The starting design is a 65-residue minibinder of three helices, modelled against a sigma-70 family RNA polymerase sigma factor from Candidatus Acetothermia bacterium.

Target: MYIHTEGGSVETGELELLQRSLNGDLEAWGEIVSRYKEAAFGIAVAILRNRADAEDAVQDAFVRAYQRLNRYDLSRKFSTWFFTVTANVAKNALRKRHREPKLKEVWAEDPAQTVWQEDMEQNVREAVWGLPEAYRLPVVLRYWHDLPLEEIGGVLGLRLGTVKTRLHRARALVRTELAARGVIRDAVG

Starting design: MSKETLKIASEQLIRKLKGSIDNKEFEKTVKEFKELMKDPNYSEKEISRIWAKLLMIALMYDEDN

The two are predicted to dock like this:
Amino acid sequence: MYIHTEGGSVETGELELLQRSLNGDLEAWGEIVSRYKEAAFGIAVAILRNRADAEDAVQDAFVRAYQRLNRYDLSRKFSTWFFTVTANVAKNALRKRHREPKLKEVWAEDPAQTVWQEDMEQNVREAVWGLPEAYRLPVVLRYWHDLPLEEIGGVLGLRLGTVKTRLHRARALVRTELAARGVIRDAVG
Amino acid sequence: MSKETLKIASEQLIRKLKGSIDNKEFEKTVKEFKELMKDPNYSEKEISRIWAKLLMIALMYDEDN
């Protein structure tokens, strides 16, 4: 954060940080990393479903983004571009891991035991994490990262209509799972 | 997610859902958020609970994706 008494120095906007990063200002890039690391981790872990793998993917994503920063179009939304980099890194890591057979993917052993008031965050998280990848990623991008539908399509390589269809189905699947856990009263039938 | 990230995410969900959801649960949750923001020392757990409520409301009632 710059303390400069004349105009602009207090307002360290994302565009300014990106331009400084292009000029080799590592402190500016560090601020970009700080602002995006949690969002990147959320995307990576939604794909990889493994904390250590997601941490590795996030580190790789920031390295790759920095190396390619001069090819990023500054007139376009950085978050969309960077989330695309992150998703691609995580998908590649998943594909490598997928070629070594994984016999099971396990959630918490008894998800229906939790009282919804005390564990709402955990139940919502687990319901979303239990979705197939095709549904999980659009939900995370839409509701964790507030991306417009067109940008979700860009990140995932999907047409807008497909994004809409997947979000609709994903919400229905989450509602069914939360009802099964007793978090909500309405079953989707 | 950090407290600051959860605060921003909650604000974004409130903005996204405002005007499109006529729901007592949403209004109550927005009020809880506003009350929590009056305490500069709010906990990560407190804001996380509000965020989860907003997310659940979005998943249950958002139909205009």

The binder's third helix lays W51, L55, M56 and L59 across a largely nonpolar target surface that includes M120, V124, Y143, W144 and V174. Its first helix makes polar contacts with target E38 and D146. All structures and outcomes here are computed predictions, and none has been measured.

## Variant 1

Binder L59, in the third helix, rests against target Y143 and V174, and its backbone hydrogen-bonds to target R175. What does L59R do?

Prediction: It is expected to hurt, and the model finds no reliable placement for the binder. Arginine probably brings unwelcome charge into a nonpolar site flanked by target arginines.

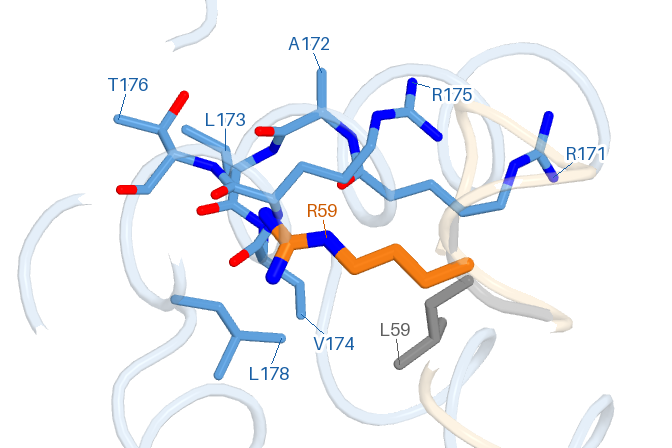
L59R laid onto the earlier pose near target R171, V174 and R175, with the old side chain gray, the new one orange and target residues blue. Only one of the repeated predictions is pictured each time, with dashes for its possible hydrogen bonds; the description keeps to bonds found in a majority of the models.

## Variant 2

Binder W51, in the third helix, leans against target W144. How does W51F fare?

Prediction: It comes out ahead and is carried forward. F51 keeps the W144 contact, so the contacts alone do not explain the gain, though the smaller ring may fit more easily.

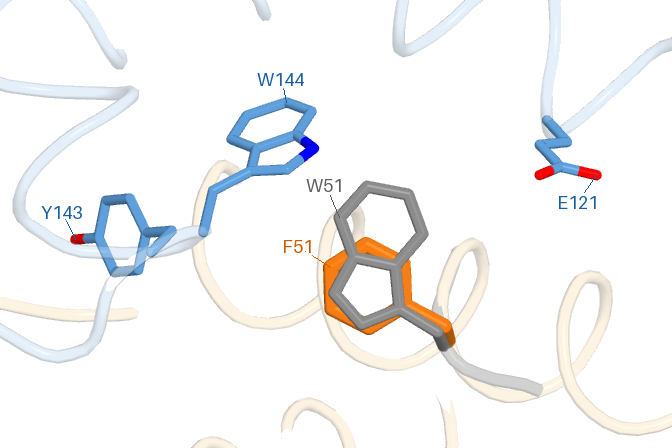
W51F beside target Y143 and W144.

## Variant 3

Binder S2, in the opening loop, now only grazes target E38. What follows from S2Y?

Prediction: Computed binding is about level, and serine stays. Y2 meets target F41 and hydrogen-bonds to W144, but the pose shifts and binder K16 loses its salt bridge to target D146. Gains and losses may cancel.

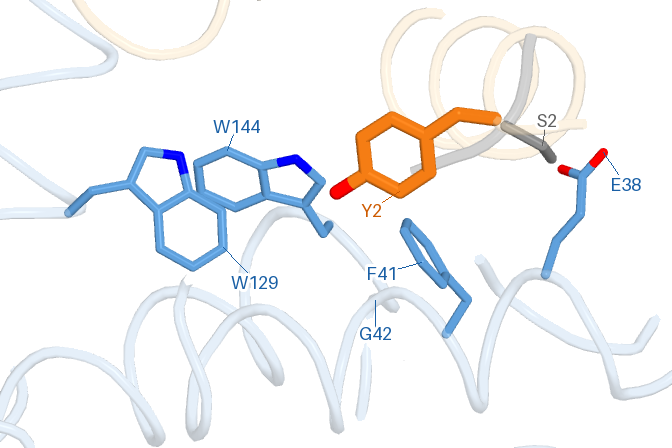
S2Y near target E38, F41 and W144, with the old binder laid onto the new pose.

## Variant 4

Binder K16, in the first helix, forms a salt bridge with target D146 while lying near the like-charged R142. What about K16Y?

Prediction: The calculation disfavors it. Y16 touches and hydrogen-bonds to target R142, which apparently does not repay the lost salt bridge.

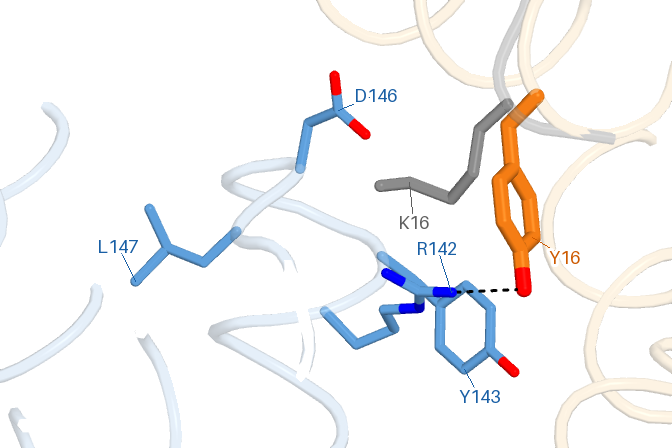
K16Y beside target R142 and D146.

## Variant 5

Binder M56, in the third helix, touches target M120 and V124. What is the effect of M56Y?

Prediction: Computed binding goes up, and Y56 joins F51 in the best design so far. The ring keeps both contacts and reaches target L178 and I184, although binder M60 loses I184. Tyrosine probably fills this broad hydrophobic patch more fully.

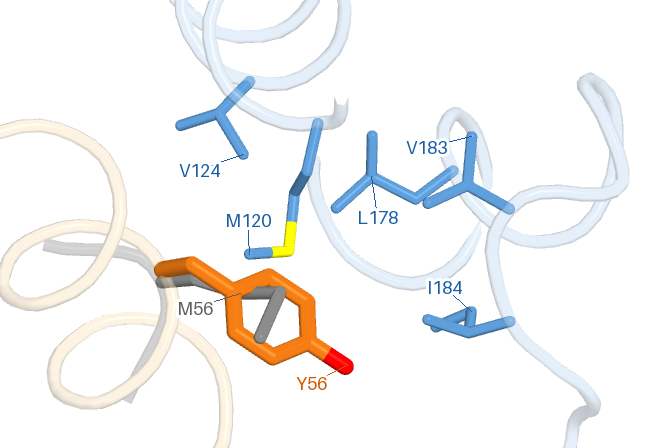
M56Y among target M120, V124, L178 and I184.

## Variant 6

In the third helix, binder R49 brushes target D119 and E121, and F51 contacts target W144. How does R49E+F51I compare?

Prediction: It comes out far behind, with no dependable pose. Glutamate could repel the target's acids, and isoleucine gives up aromatic packing, but the effects cannot be separated.

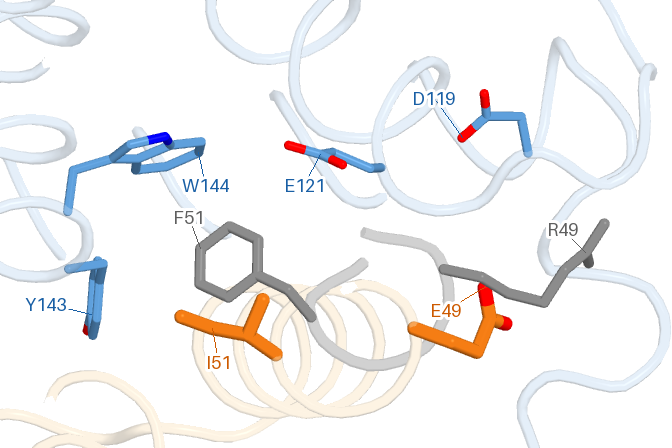
R49E+F51I near target D119, E121 and W144.

## Variant 7

Binder R49 skims target D119 and E121, while M60, late in the third helix, lies against target R175 and hydrogen-bonds to it through the backbone. What does R49L+M60D do?

Prediction: It is expected to be a much weaker binder, and its placement is uncertain. Aspartate may sit poorly near target L178 and I184, though L49 could share the blame.

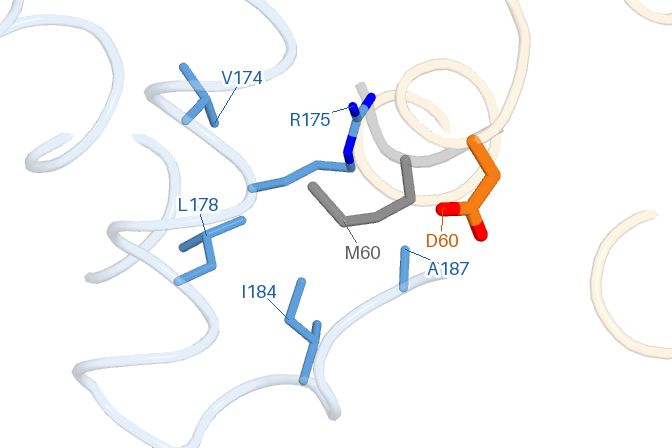
M60D near target R175, L178 and I184.

## Variant 8

Binder Y61, at the end of the third helix, has no steady target contact. What happens with Y61Q?

Prediction: Computed binding drops sharply. Q61 scarcely reaches target R171, and binder L59 loses target V174. The tyrosine may support the binder's own fold and so position its neighbors.

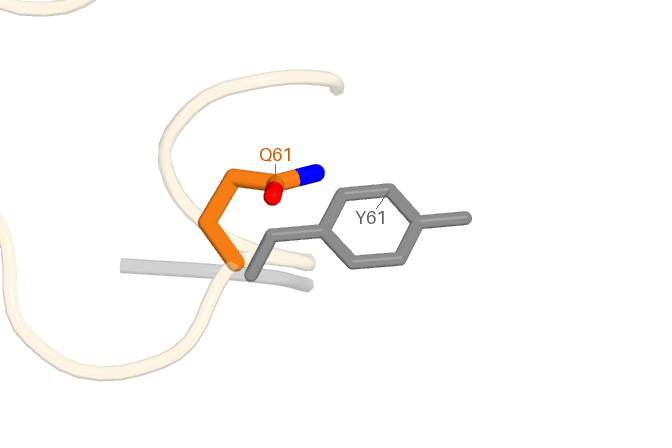
Y61Q, with no target residue close enough to be drawn.

## Variant 9

Binder Q12, in the first helix, touches target D146, and A58, in the third, touches target Y143. How does Q12H+A58K fare?

Prediction: The calculation strongly disfavors it and settles on no trustworthy pose. A long, charged lysine may not fit where alanine meets Y143, but neither replacement is tested alone.

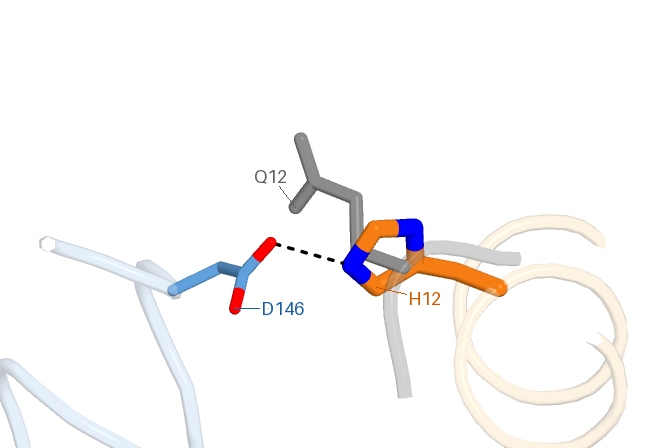
Q12H beside target D146.

## Variant 10

Binder S48, in the third helix, hydrogen-bonds to target E121, and Y56 spans target M120, V124, L178 and I184. What follows from S48L+Y56V?

Prediction: The pair is expected to hurt greatly. L48 touches E121 without the hydrogen bond, and V56 retains only M120. Either loss could matter, and binder M60 regaining target I184 does not make up for them.

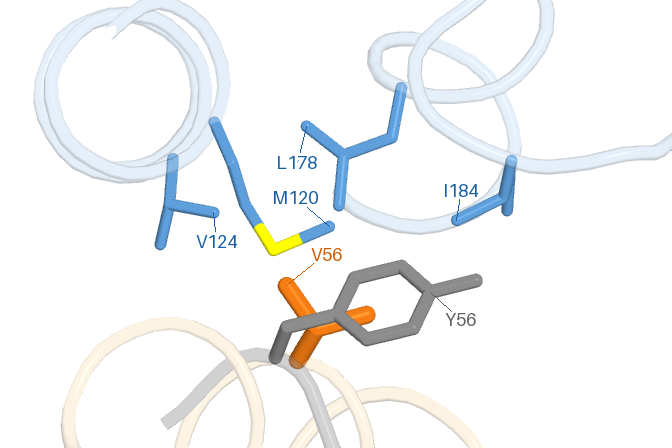
Y56V among target M120, V124, L178 and I184.

## Variant 11

Binder K16 pairs with target D146 and touches Y143, while binder M60 contacts target R175. What about K16F+M60E?

Prediction: This variant falls far behind in the prediction and cannot be placed reliably. Phenylalanine cannot form the salt bridge, and position 60 again carries an acid, so both replacements may contribute.

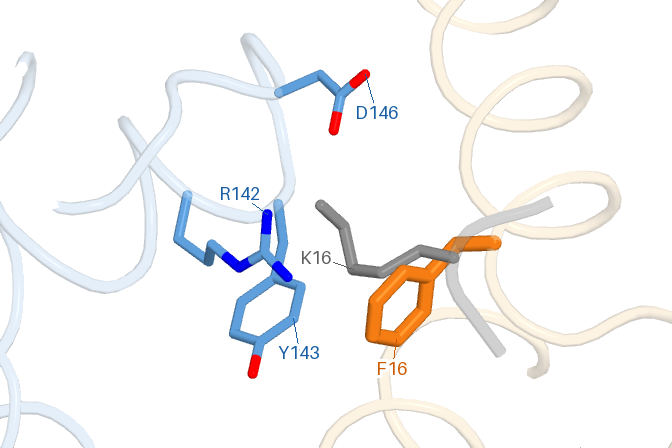
K16F near target R142, Y143 and D146.

## Variant 12

Binder E25, in the second helix, makes no lasting contact with the target. What is the effect of E25G?

Prediction: Computed binding goes down a great deal. G25 only grazes target V188, while binder S2 and T5 lose contacts with target E38, and binder L59 loses V174. Glycine may loosen the helix and disturb the fold.

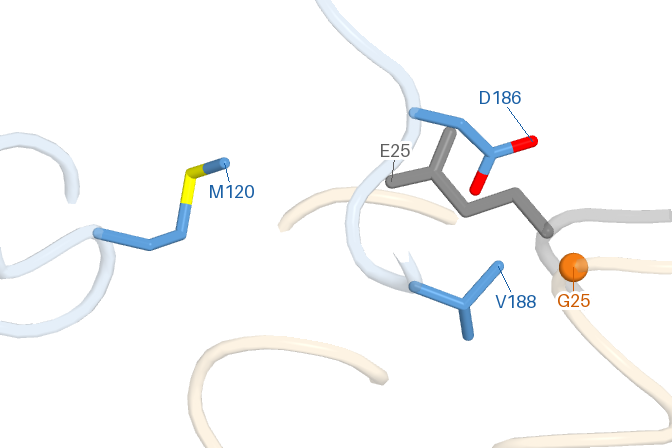
E25G near target D186 and V188.

## Variant 13

Binder L59 still sits against target Y143 and V174. How does L59Y compare?

Prediction: A much weaker binder is expected, with no convincing pose. Since arginine also does poorly here, the site probably suits a compact, nonpolar side chain.

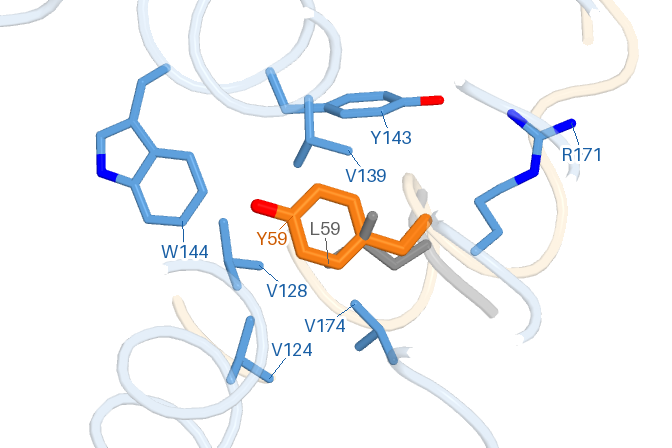
L59Y among target V139, Y143, R171 and V174.

## Variant 14

Binder R49 lies at the fringe of target D119 and E121. What does R49K do?

Prediction: The calculation shows little difference, and arginine is retained. K49 lightly touches E121, and keeping the positive charge probably suffices at this edge.

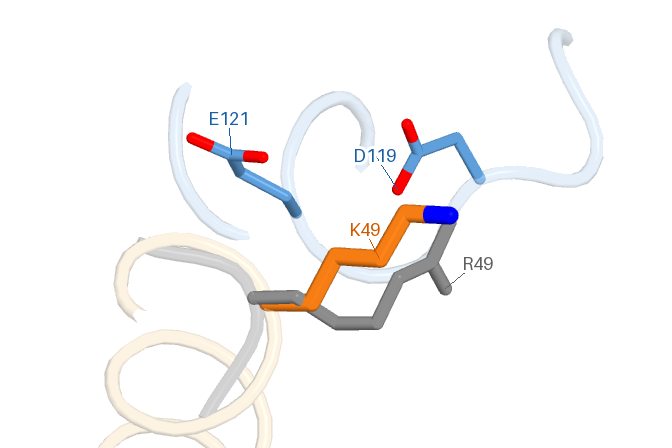
R49K near target D119 and E121.

## Variant 15

Binder Q12 contacts target D146, and binder S48 hydrogen-bonds to target E121. What happens with Q12G+S48D?

Prediction: The pair is favored, and both replacements enter the best design so far. G12 largely lets go of D146, while D48 forms a salt bridge and a backbone hydrogen bond with target R125, which binder F51 now touches too. The charge pair is a plausible cause, but neither replacement is isolated.

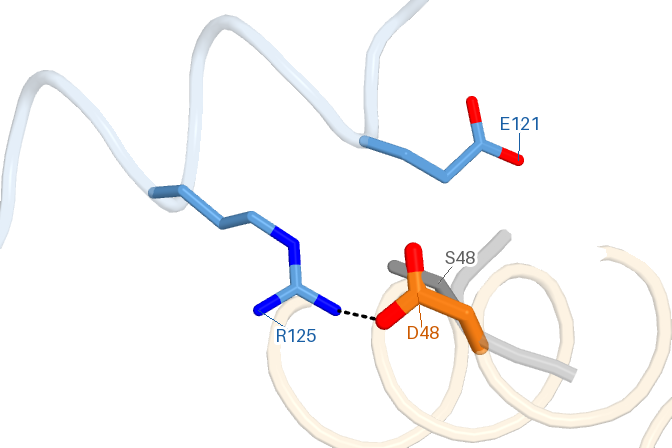
S48D beside target E121 and R125.

## Variant 16

Binder A9, in the first helix, lightly touches target Y143 and W144. How does A9G fare?

Prediction: It is expected to hurt. G9 stays near both rings, but binder S2 and T5 lose hydrogen bonds to target E38, and binder F51 trades target R125 for Y143. A more flexible helix may be responsible.

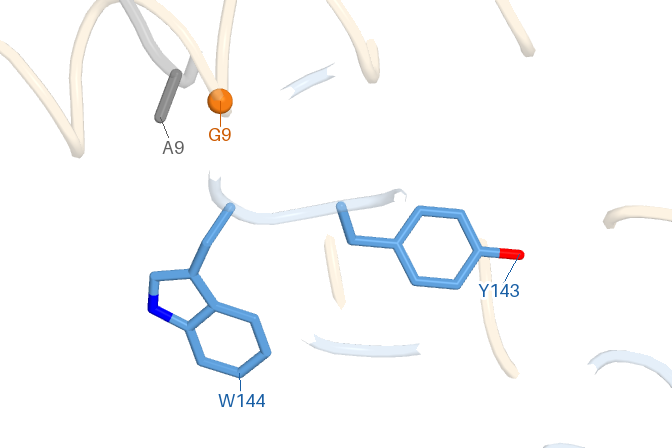
A9G beside target Y143 and W144.

## The final design

The best design overall carries Q12G+S48D+W51F+M56Y. It is predicted to bind far better than the start, with a confidently modelled interface.

Final design: MSKETLKIASEGLIRKLKGSIDNKEFEKTVKEFKELMKDPNYSEKEIDRIFAKLLYIALMYDEDN

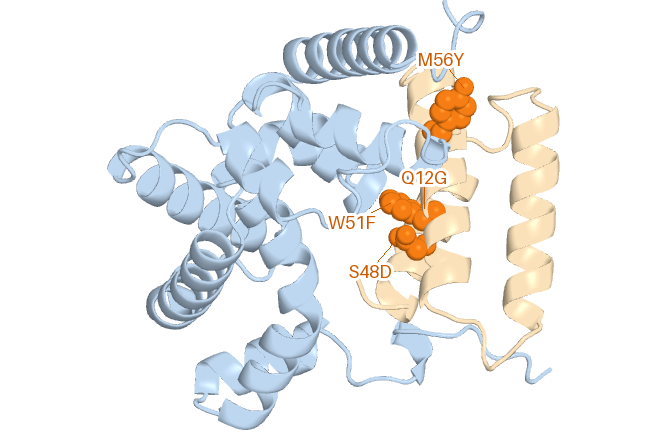
The final complex, with the target pale blue, the binder pale orange and the side chains that differ from the start as orange spheres.

The predictions favor a nonpolar face on the binder's third helix: phenylalanine at 51 against target W144, tyrosine at 56 across target M120, V124, L178 and I184, and leucine at 59 against target Y143 and V174. Binder L55, never varied, and A58 complete this face.

Around it, they favor complementary charges: binder K16 for target D146, arginine or lysine at 49 near target E121, and probably binder D48 for target R125, though D48 is tested only together with G12.

They disfavor arginine or tyrosine at 59, an aromatic ring in place of K16, and glycine at 9 or 25. Acids at 49 or 60, isoleucine at 51, valine at 56 and lysine at 58 are suspect, but appear only in pairs. They also favor keeping binder Y61 and E25, which seem to matter despite making no steady contact with the target.